Researcher: A loop histidine in the target, a DUF5655 domain-containing protein from Streptomyces, touches both chains of this antibody Fv.

The target sequence is: MPSAVTASQLSATGAAPACLRDLYGELDEALTAWGEVEVAPLLHYIAYRRMVNLASVIFRPKHEAILVYLKVDPDTVELDEGFSRDMRGIGHLGTGDLEVRIASAADLEKAGPLIRRAFEAA

The starting design is: VH: QVELVQSGAEVKKPGESLKISCKGSGYGFTDAIIGWVRQAPGKGLEWMGIIYFEILEARYSPSFQGQVTISADKSISTAYLQWSSLKASDTAMYYCARELDVEAPGALWYWGQGTLVTVSS VL: DIALTQPASVSGSPGQSITISCTGTSSVFDPSTPLSWYQQHPGKAPKLMIYEVDDRASGVSNRFSGSKSGNTASLTISGLQAEDEADYYCSSALILQEISVFGGGTKLTVL

Folding the sequences together gives this model.
Amino acid sequence: MPSAVTASQLSATGAAPACLRDLYGELDEALTAWGEVEVAPLLHYIAYRRMVNLASVIFRPKHEAILVYLKVDPDTVELDEGFSRDMRGIGHLGTGDLEVRIASAADLEKAGPLIRRAFEAA
Amino acid sequence: QVELVQSGAEVKKPGESLKISCKGSGYGFTDAIIGWVRQAPGKGLEWMGIIYFEILEARYSPSFQGQVTISADKSISTAYLQWSSLKASDTAMYYCARELDVEAPGALWYWGQGTLVTVSS
Amino acid sequence: DIALTQPASVSGSPGQSITISCTGTSSVFDPSTPLSWYQQHPGKAPKLMIYEVDDRASGVSNRFSGSKSGNTASLTISGLQAEDEADYYCSSALILQEISVFGGGTKLTVL
């Protein structure tokens, strides 16, 4: 089960296809795997925090995906169209510069090293 | 079945305070997200801010940050919009509206009837 | 900086199709950003017509359709009817900034 969910986020997880809810459960486990992480449900996204924000998580059922914003330098990542995108210069105050799209278990597995990097830097 | 009923029209003078209300009925108001929208006479819609009832936290448009207070009383399913010192430029229709479906972030599904606020000398 | 631009007015004759545009900047308006359309008749509260770019709200005629290409969203009304004469607003949620914005509105006149 996810660590914390607001009523708005509960509606996303409750109304979203079961596959997105399952993917979020696995994503939450990955984001919290290596230590204590504060999970702060906010208006329309979920913040994962250590000393700083390590990730922000947004459900996008319309696009059958979860978007994850990681504090990882996009210049250090080989960007993959449809999976990762550089968010510098786009309005994303208080979130990470790298957008990662999670639409499958394979996407989540591919994101693992990036999640680890975000965790270690936070 | 969701209804939003707003308090009645107000006629005020500059410098006076004002608190208008938006009372909800229907399902699940404990986790409601209620927005406030301004429409000056003959002008367009302006998003002012929202309040999330579950945690009683408000968020404001940069244009309205510090200009108004958005609050709520969960026990009576009521949201409020409040000014400490009205200006003539606050003359407008004020709507409250409810987000309902998380699959549609920001979409305002249900609207109150509006509260006309007139501020004149 | 945060703005959605609409034409001030559009017009059409009964039975025609018309399109209302809504353009944002790429720094605010990314491809997956939610976008909605509202109809407002004089003296009435706005009514949600389209959400998530192209999904119709409950009870809205299939004459109304939405689309988006690049930084421009469009509302298309086919088979124009007198009752469609109203103001139309686009709106977008900037989820990470926790704010929304309305476009300036477009007055549709049915001639």

Modeller: That is target His44. Antibody residues carry a VH or VL label and are numbered sequentially along each chain. Every structure here, and every gain, loss or unchanged result, is computed rather than measured.

Researcher: VL Glu52, in CDR-L2, forms a salt bridge with target Arg60 and rests against Lys62. The swap VL E52D would impair recognition of the target. True?

Modeller: True, predicted recognition is severely impaired, so the start remains the working design. No reliable bound arrangement emerges. Aspartate keeps the charge but is a methylene shorter, which suggests that reach toward Arg60 matters.

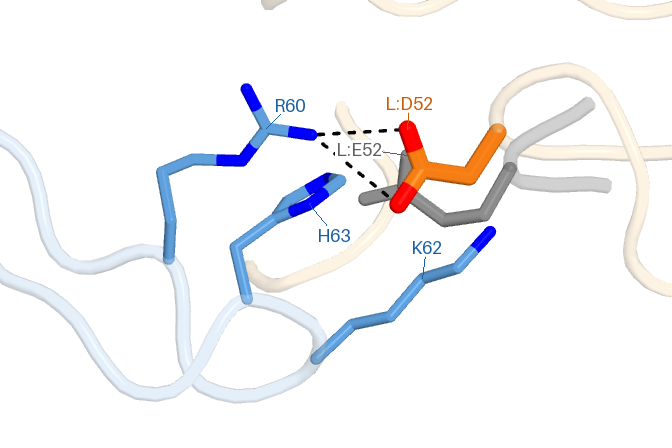
VL E52D is shown near target Arg60, Lys62 and His63, with the old side chain gray, the new one orange and target residues blue. These views use one predicted model apiece and draw its polar contacts as dashes; the description keeps to bonds found in a majority of the models.

Researcher: In CDR-L1, VL Ser27 grazes target Gly89 and Ile90, while VL Asp30 pairs with Arg85. Is the interaction likely to be reinforced by VL S27G with VL D30R?

Modeller: No, likely undermined, and neither is kept. The antibody's placement becomes uncertain. Replacing a salt bridge with facing positive charges is a plausible cause, but glycine could also loosen the loop, and this trial cannot separate them.

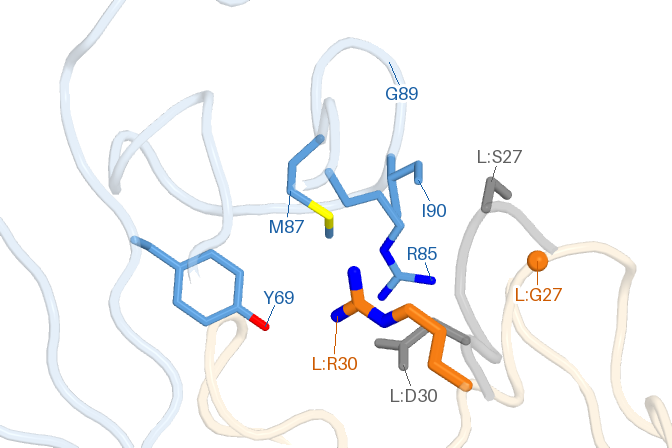
VL D30R and S27G are shown near target Arg85, Gly89 and Ile90.

Researcher: VH Ile33, in CDR-H1, only brushes target Leu43 and His44. Up, down, or flat: binding after VH I33L?

Modeller: Flat, as predicted, so isoleucine stays. Leucine skims the same residues, and moving the side chain's branch apparently buries little extra surface in this setting.

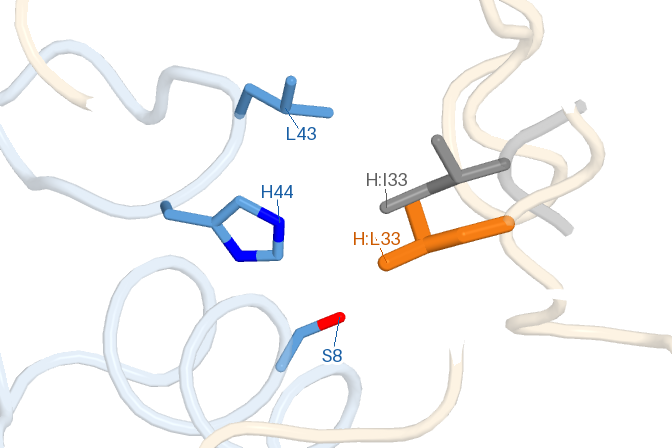
VH I33L is shown near target Ser8, Leu43 and His44.

Researcher: VH Tyr52, in CDR-H2, lies against target Leu43. VH Y52Q would impair recognition. True?

Modeller: Not true; recognition is predicted to improve, and this becomes the working design. Glutamine still lies against Leu43. A slimmer, flexible side chain may fit beside that loop more easily, though the contacts alone don't explain the gain.

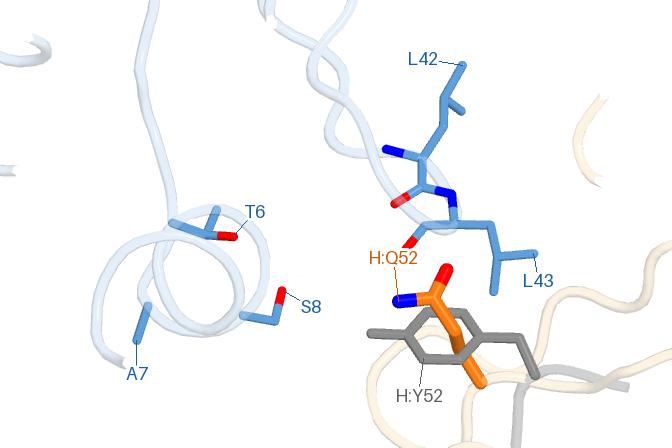
VH Y52Q is shown near target Ser8, Leu42 and Leu43.

Researcher: VL Ser32, in CDR-L1, has a backbone hydrogen bond with target Arg60. Is VL S32T likely to reinforce the interaction?

Modeller: No, it is likely left as is, and the swap is set aside. Threonine keeps the bond and meets target Leu67, while VH Ile33 settles against Leu43. An added methyl group is probably too little to matter.

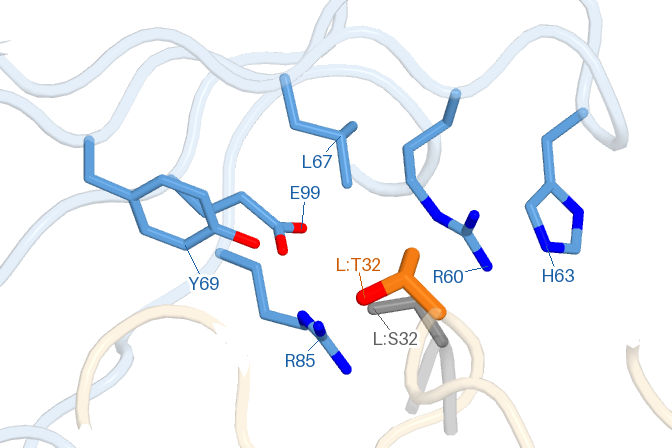
VL S32T is shown near target Arg60, His63 and Leu67.

Researcher: VH Ile33 lightly touches target Leu43, and VH Glu57, in CDR-H2, has no lasting target contact. Up, down, or flat: binding after VH I33V with VH E57L?

Modeller: Flat in the predictions, so neither goes forward. Valine still grazes Leu43, and the new leucine reaches target Leu42. That hydrophobic contact may be too peripheral to help, or the swaps may offset each other.

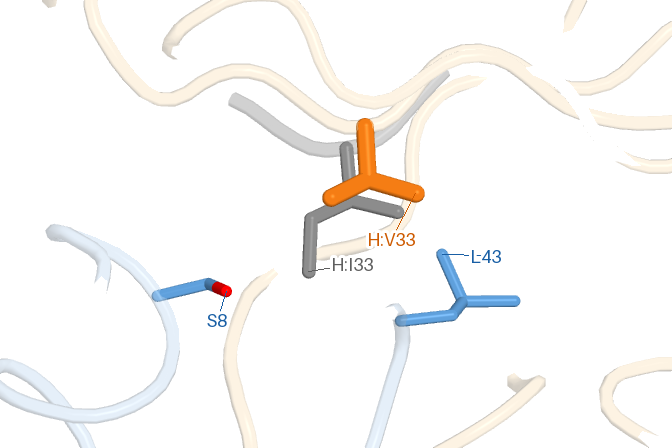
VH I33V is shown near target Ser8 and Leu43.

Researcher: VH Val102, in CDR-H3, nestles against target Ala12 and Ala15. VH V102E would impair recognition. True?

Modeller: Not true; modelled recognition stays steady, and valine is retained. Glutamate makes only glancing contact with target Gln9, Ser11, Ala12 and Pro61, while VH Ile33 closes on Leu43. The site may be open enough for the charge to stay hydrated.

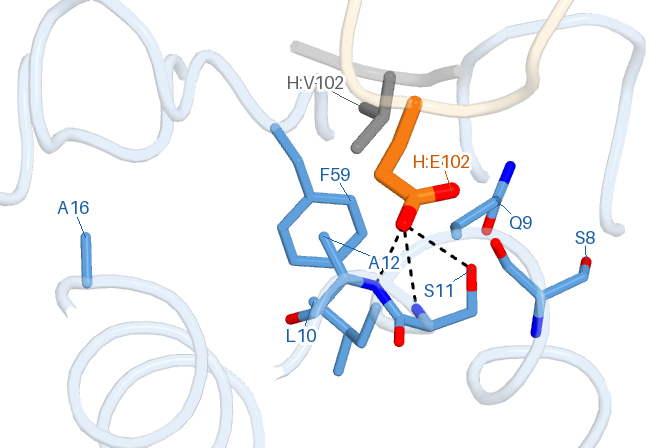
VH V102E is shown near target Gln9, Ser11, Ala12 and Phe59.

Researcher: VL Leu96, in CDR-L3, sits among target Tyr45, Ile58, Tyr69 and Leu93. Is the interaction likely to be reinforced by VL L96Y?

Modeller: No, likely undermined, so leucine stays. Tyrosine keeps target Ile58 and Tyr69 but trades Tyr45 and Leu93 for Ser56 and His92. A close approach of like charges, VL Asp30 and target Glu99, also disappears, without rescuing the result. This largely hydrophobic patch probably suits a branched aliphatic group better than a flat ring with a polar tip.

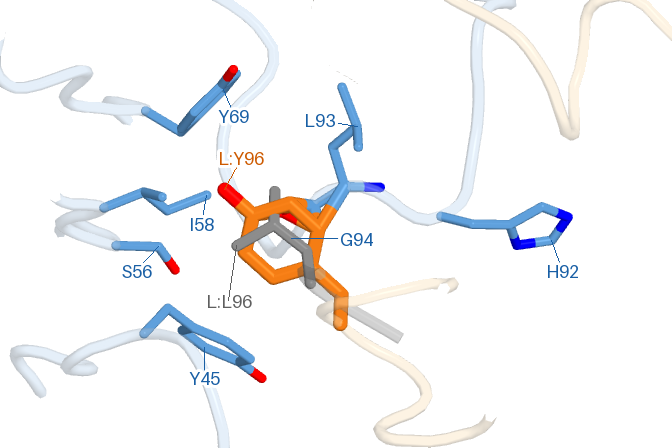
VL L96Y is shown near target Tyr45, Ser56, Ile58, Tyr69 and His92.

Researcher: VL Pro31, in CDR-L1, just skims target His63 and Arg85. Up, down, or flat: binding after VL P31N?

Modeller: Computed binding is flat, and the working design is unchanged. Asparagine brushes only His63. The position seems marginal to the interface, and the loop apparently manages without proline's rigidity.

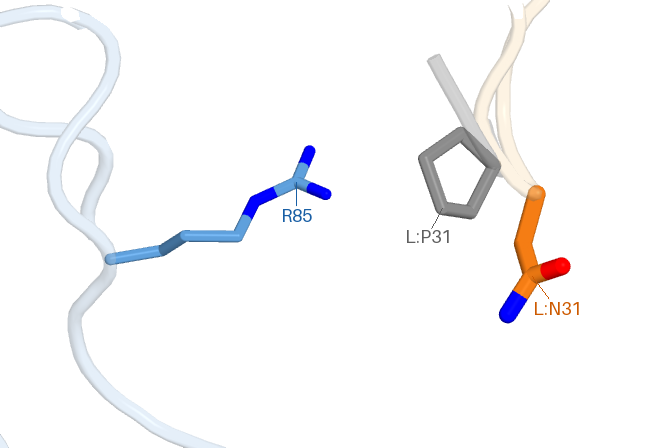
VL P31N is shown near target Arg85.

Researcher: Back at VL Leu96, with its target neighbours Tyr45, Ile58, Tyr69 and Leu93, VL L96H would impair recognition. True?

Modeller: True, the predicted loss is large, and the swap is dropped. The complex is too uncertain to assign new contacts. Burying histidine's polar ring probably costs hydrogen bonds to water, which fits the tyrosine result: this patch appears to prefer a nonpolar, aliphatic partner.

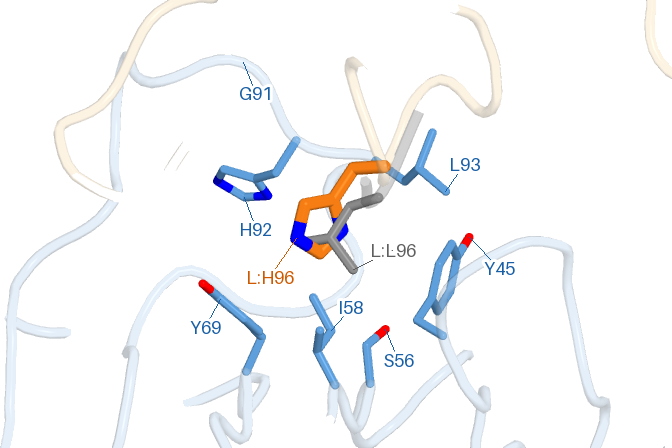
VL L96H is shown near target Tyr45, Ile58, Tyr69 and Leu93.

Researcher: Next door, VL Ile95 leans on target His44, Tyr45 and Ile58. Is VL I95F likely to reinforce the interaction?

Modeller: No, it is likely left as is, and isoleucine remains. Phenylalanine holds His44 and Ile58 while exchanging Tyr45 for Arg60. VH Val102 shifts from target Ala12 to Pro61, and VH Pro105 loses His44. The gains and losses seem to cancel.

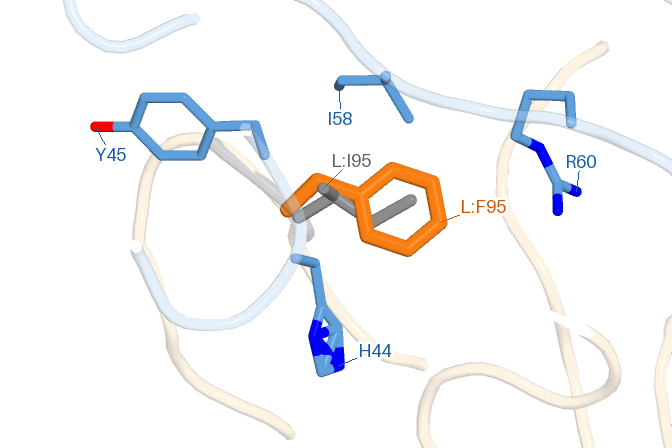
VL I95F is shown near target His44, Tyr45, Ile58 and Arg60.

Researcher: VH Asp101, in CDR-H3, makes no consistent contact with the target. Up, down, or flat: binding after VH D101G?

Modeller: Up, by prediction, and the swap joins the working design. Glycine has no stable contact either, but neighbouring VH Val102 now reaches target Phe59, and VH Ile33 rests on Leu43. The benefit looks indirect: greater backbone freedom, or removal of the charge, may let the loop seat better.

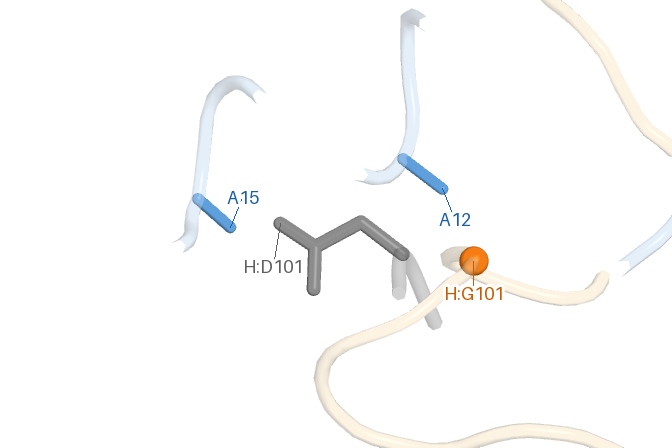
VH D101G is shown near target Ala12 and Ala15.

Researcher: VL Ser32 still offers its backbone hydrogen bond with target Arg60. VL S32Y would impair recognition. True?

Modeller: Not true; recognition is expected to improve, and tyrosine is carried forward. The bond survives, and the side chain lies against target His63, Leu67 and Glu99. The ring probably covers a surface that serine and threonine are too small to span.

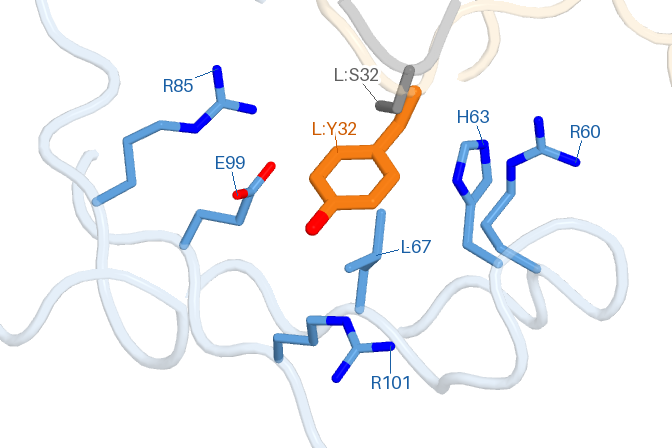
VL S32Y is shown near target Arg60, His63, Leu67 and Glu99.

Researcher: VH Ile33 is at the edge of contact with target Leu43, and VL Ala93, in CDR-L3, has no regular target partner. Is the interaction likely to be reinforced by VH I33L with VL A93L?

Modeller: Yes, likely reinforced, and both are kept. VH Leu33 presses against target Ser11 and Leu43, and VL Leu93 against His44. Elsewhere, VH Ile55 gains target Leu42, VH Arg59 gains Leu43, and VL Ile95 trades Tyr45 for Arg60, while VH Glu99 and VH Pro105 give up their packing against His44.

The leucines plausibly fill space around this target loop. VH I33L alone is neutral in the starting design, which hints at VL A93L or the pairing, but the background differs, so neither swap can take sole credit.

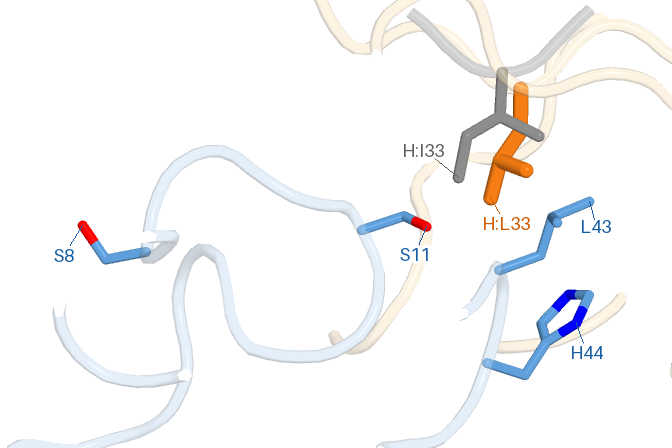
VH I33L is shown near target Ser11, Leu43 and His44.

Researcher: Which design ranks highest overall?

Modeller: The one carrying VH I33L, Y52Q and D101G with VL S32Y and A93L. It is predicted to bind far better than the start, with a confidently modelled interface.

Its sequence is: VH: QVELVQSGAEVKKPGESLKISCKGSGYGFTDALIGWVRQAPGKGLEWMGIIQFEILEARYSPSFQGQVTISADKSISTAYLQWSSLKASDTAMYYCARELGVEAPGALWYWGQGTLVTVSS VL: DIALTQPASVSGSPGQSITISCTGTSSVFDPYTPLSWYQQHPGKAPKLMIYEVDDRASGVSNRFSGSKSGNTASLTISGLQAEDEADYYCSSLLILQEISVFGGGTKLTVL

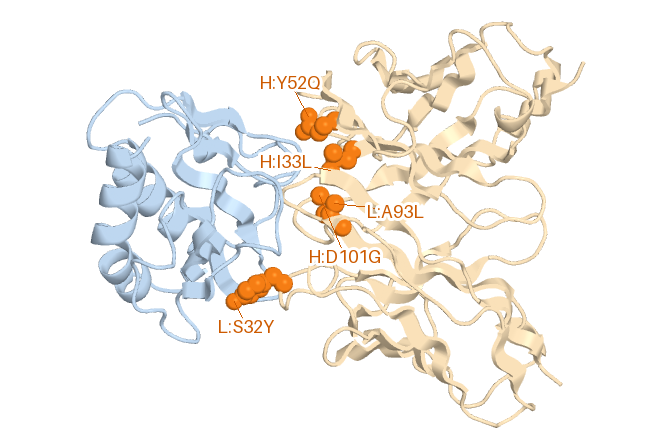
The whole final complex is shown with the target pale blue, the antibody pale orange and side chains that differ from the start as orange spheres.

Researcher: What does this target want from a binder?

Modeller: The predictions favor hydrophobic packing flanked by acidic side chains. Aliphatic VL Leu96 suits target Tyr45, Ile58 and Tyr69, while VL position 95 accepts isoleucine or phenylalanine. Around target Leu43 and His44, they favor VH Gln52 and the combination of VH Leu33 with VL Leu93, alongside hydrogen bonds from VH Glu99 and VL Glu98.

The target's basic residues take acidic partners: VL Glu52 for Arg60, VL Asp54 and VL Asp55 for Lys62, and VL Asp30 for Arg85. A broad ring is favored at VL position 32, and glycine at VH position 101 appears to help its neighbour pack.

The predictions argue against shortening VL Glu52, putting a polar ring at VL position 96, or combining a charge reversal at VL Asp30 with glycine at VL position 27.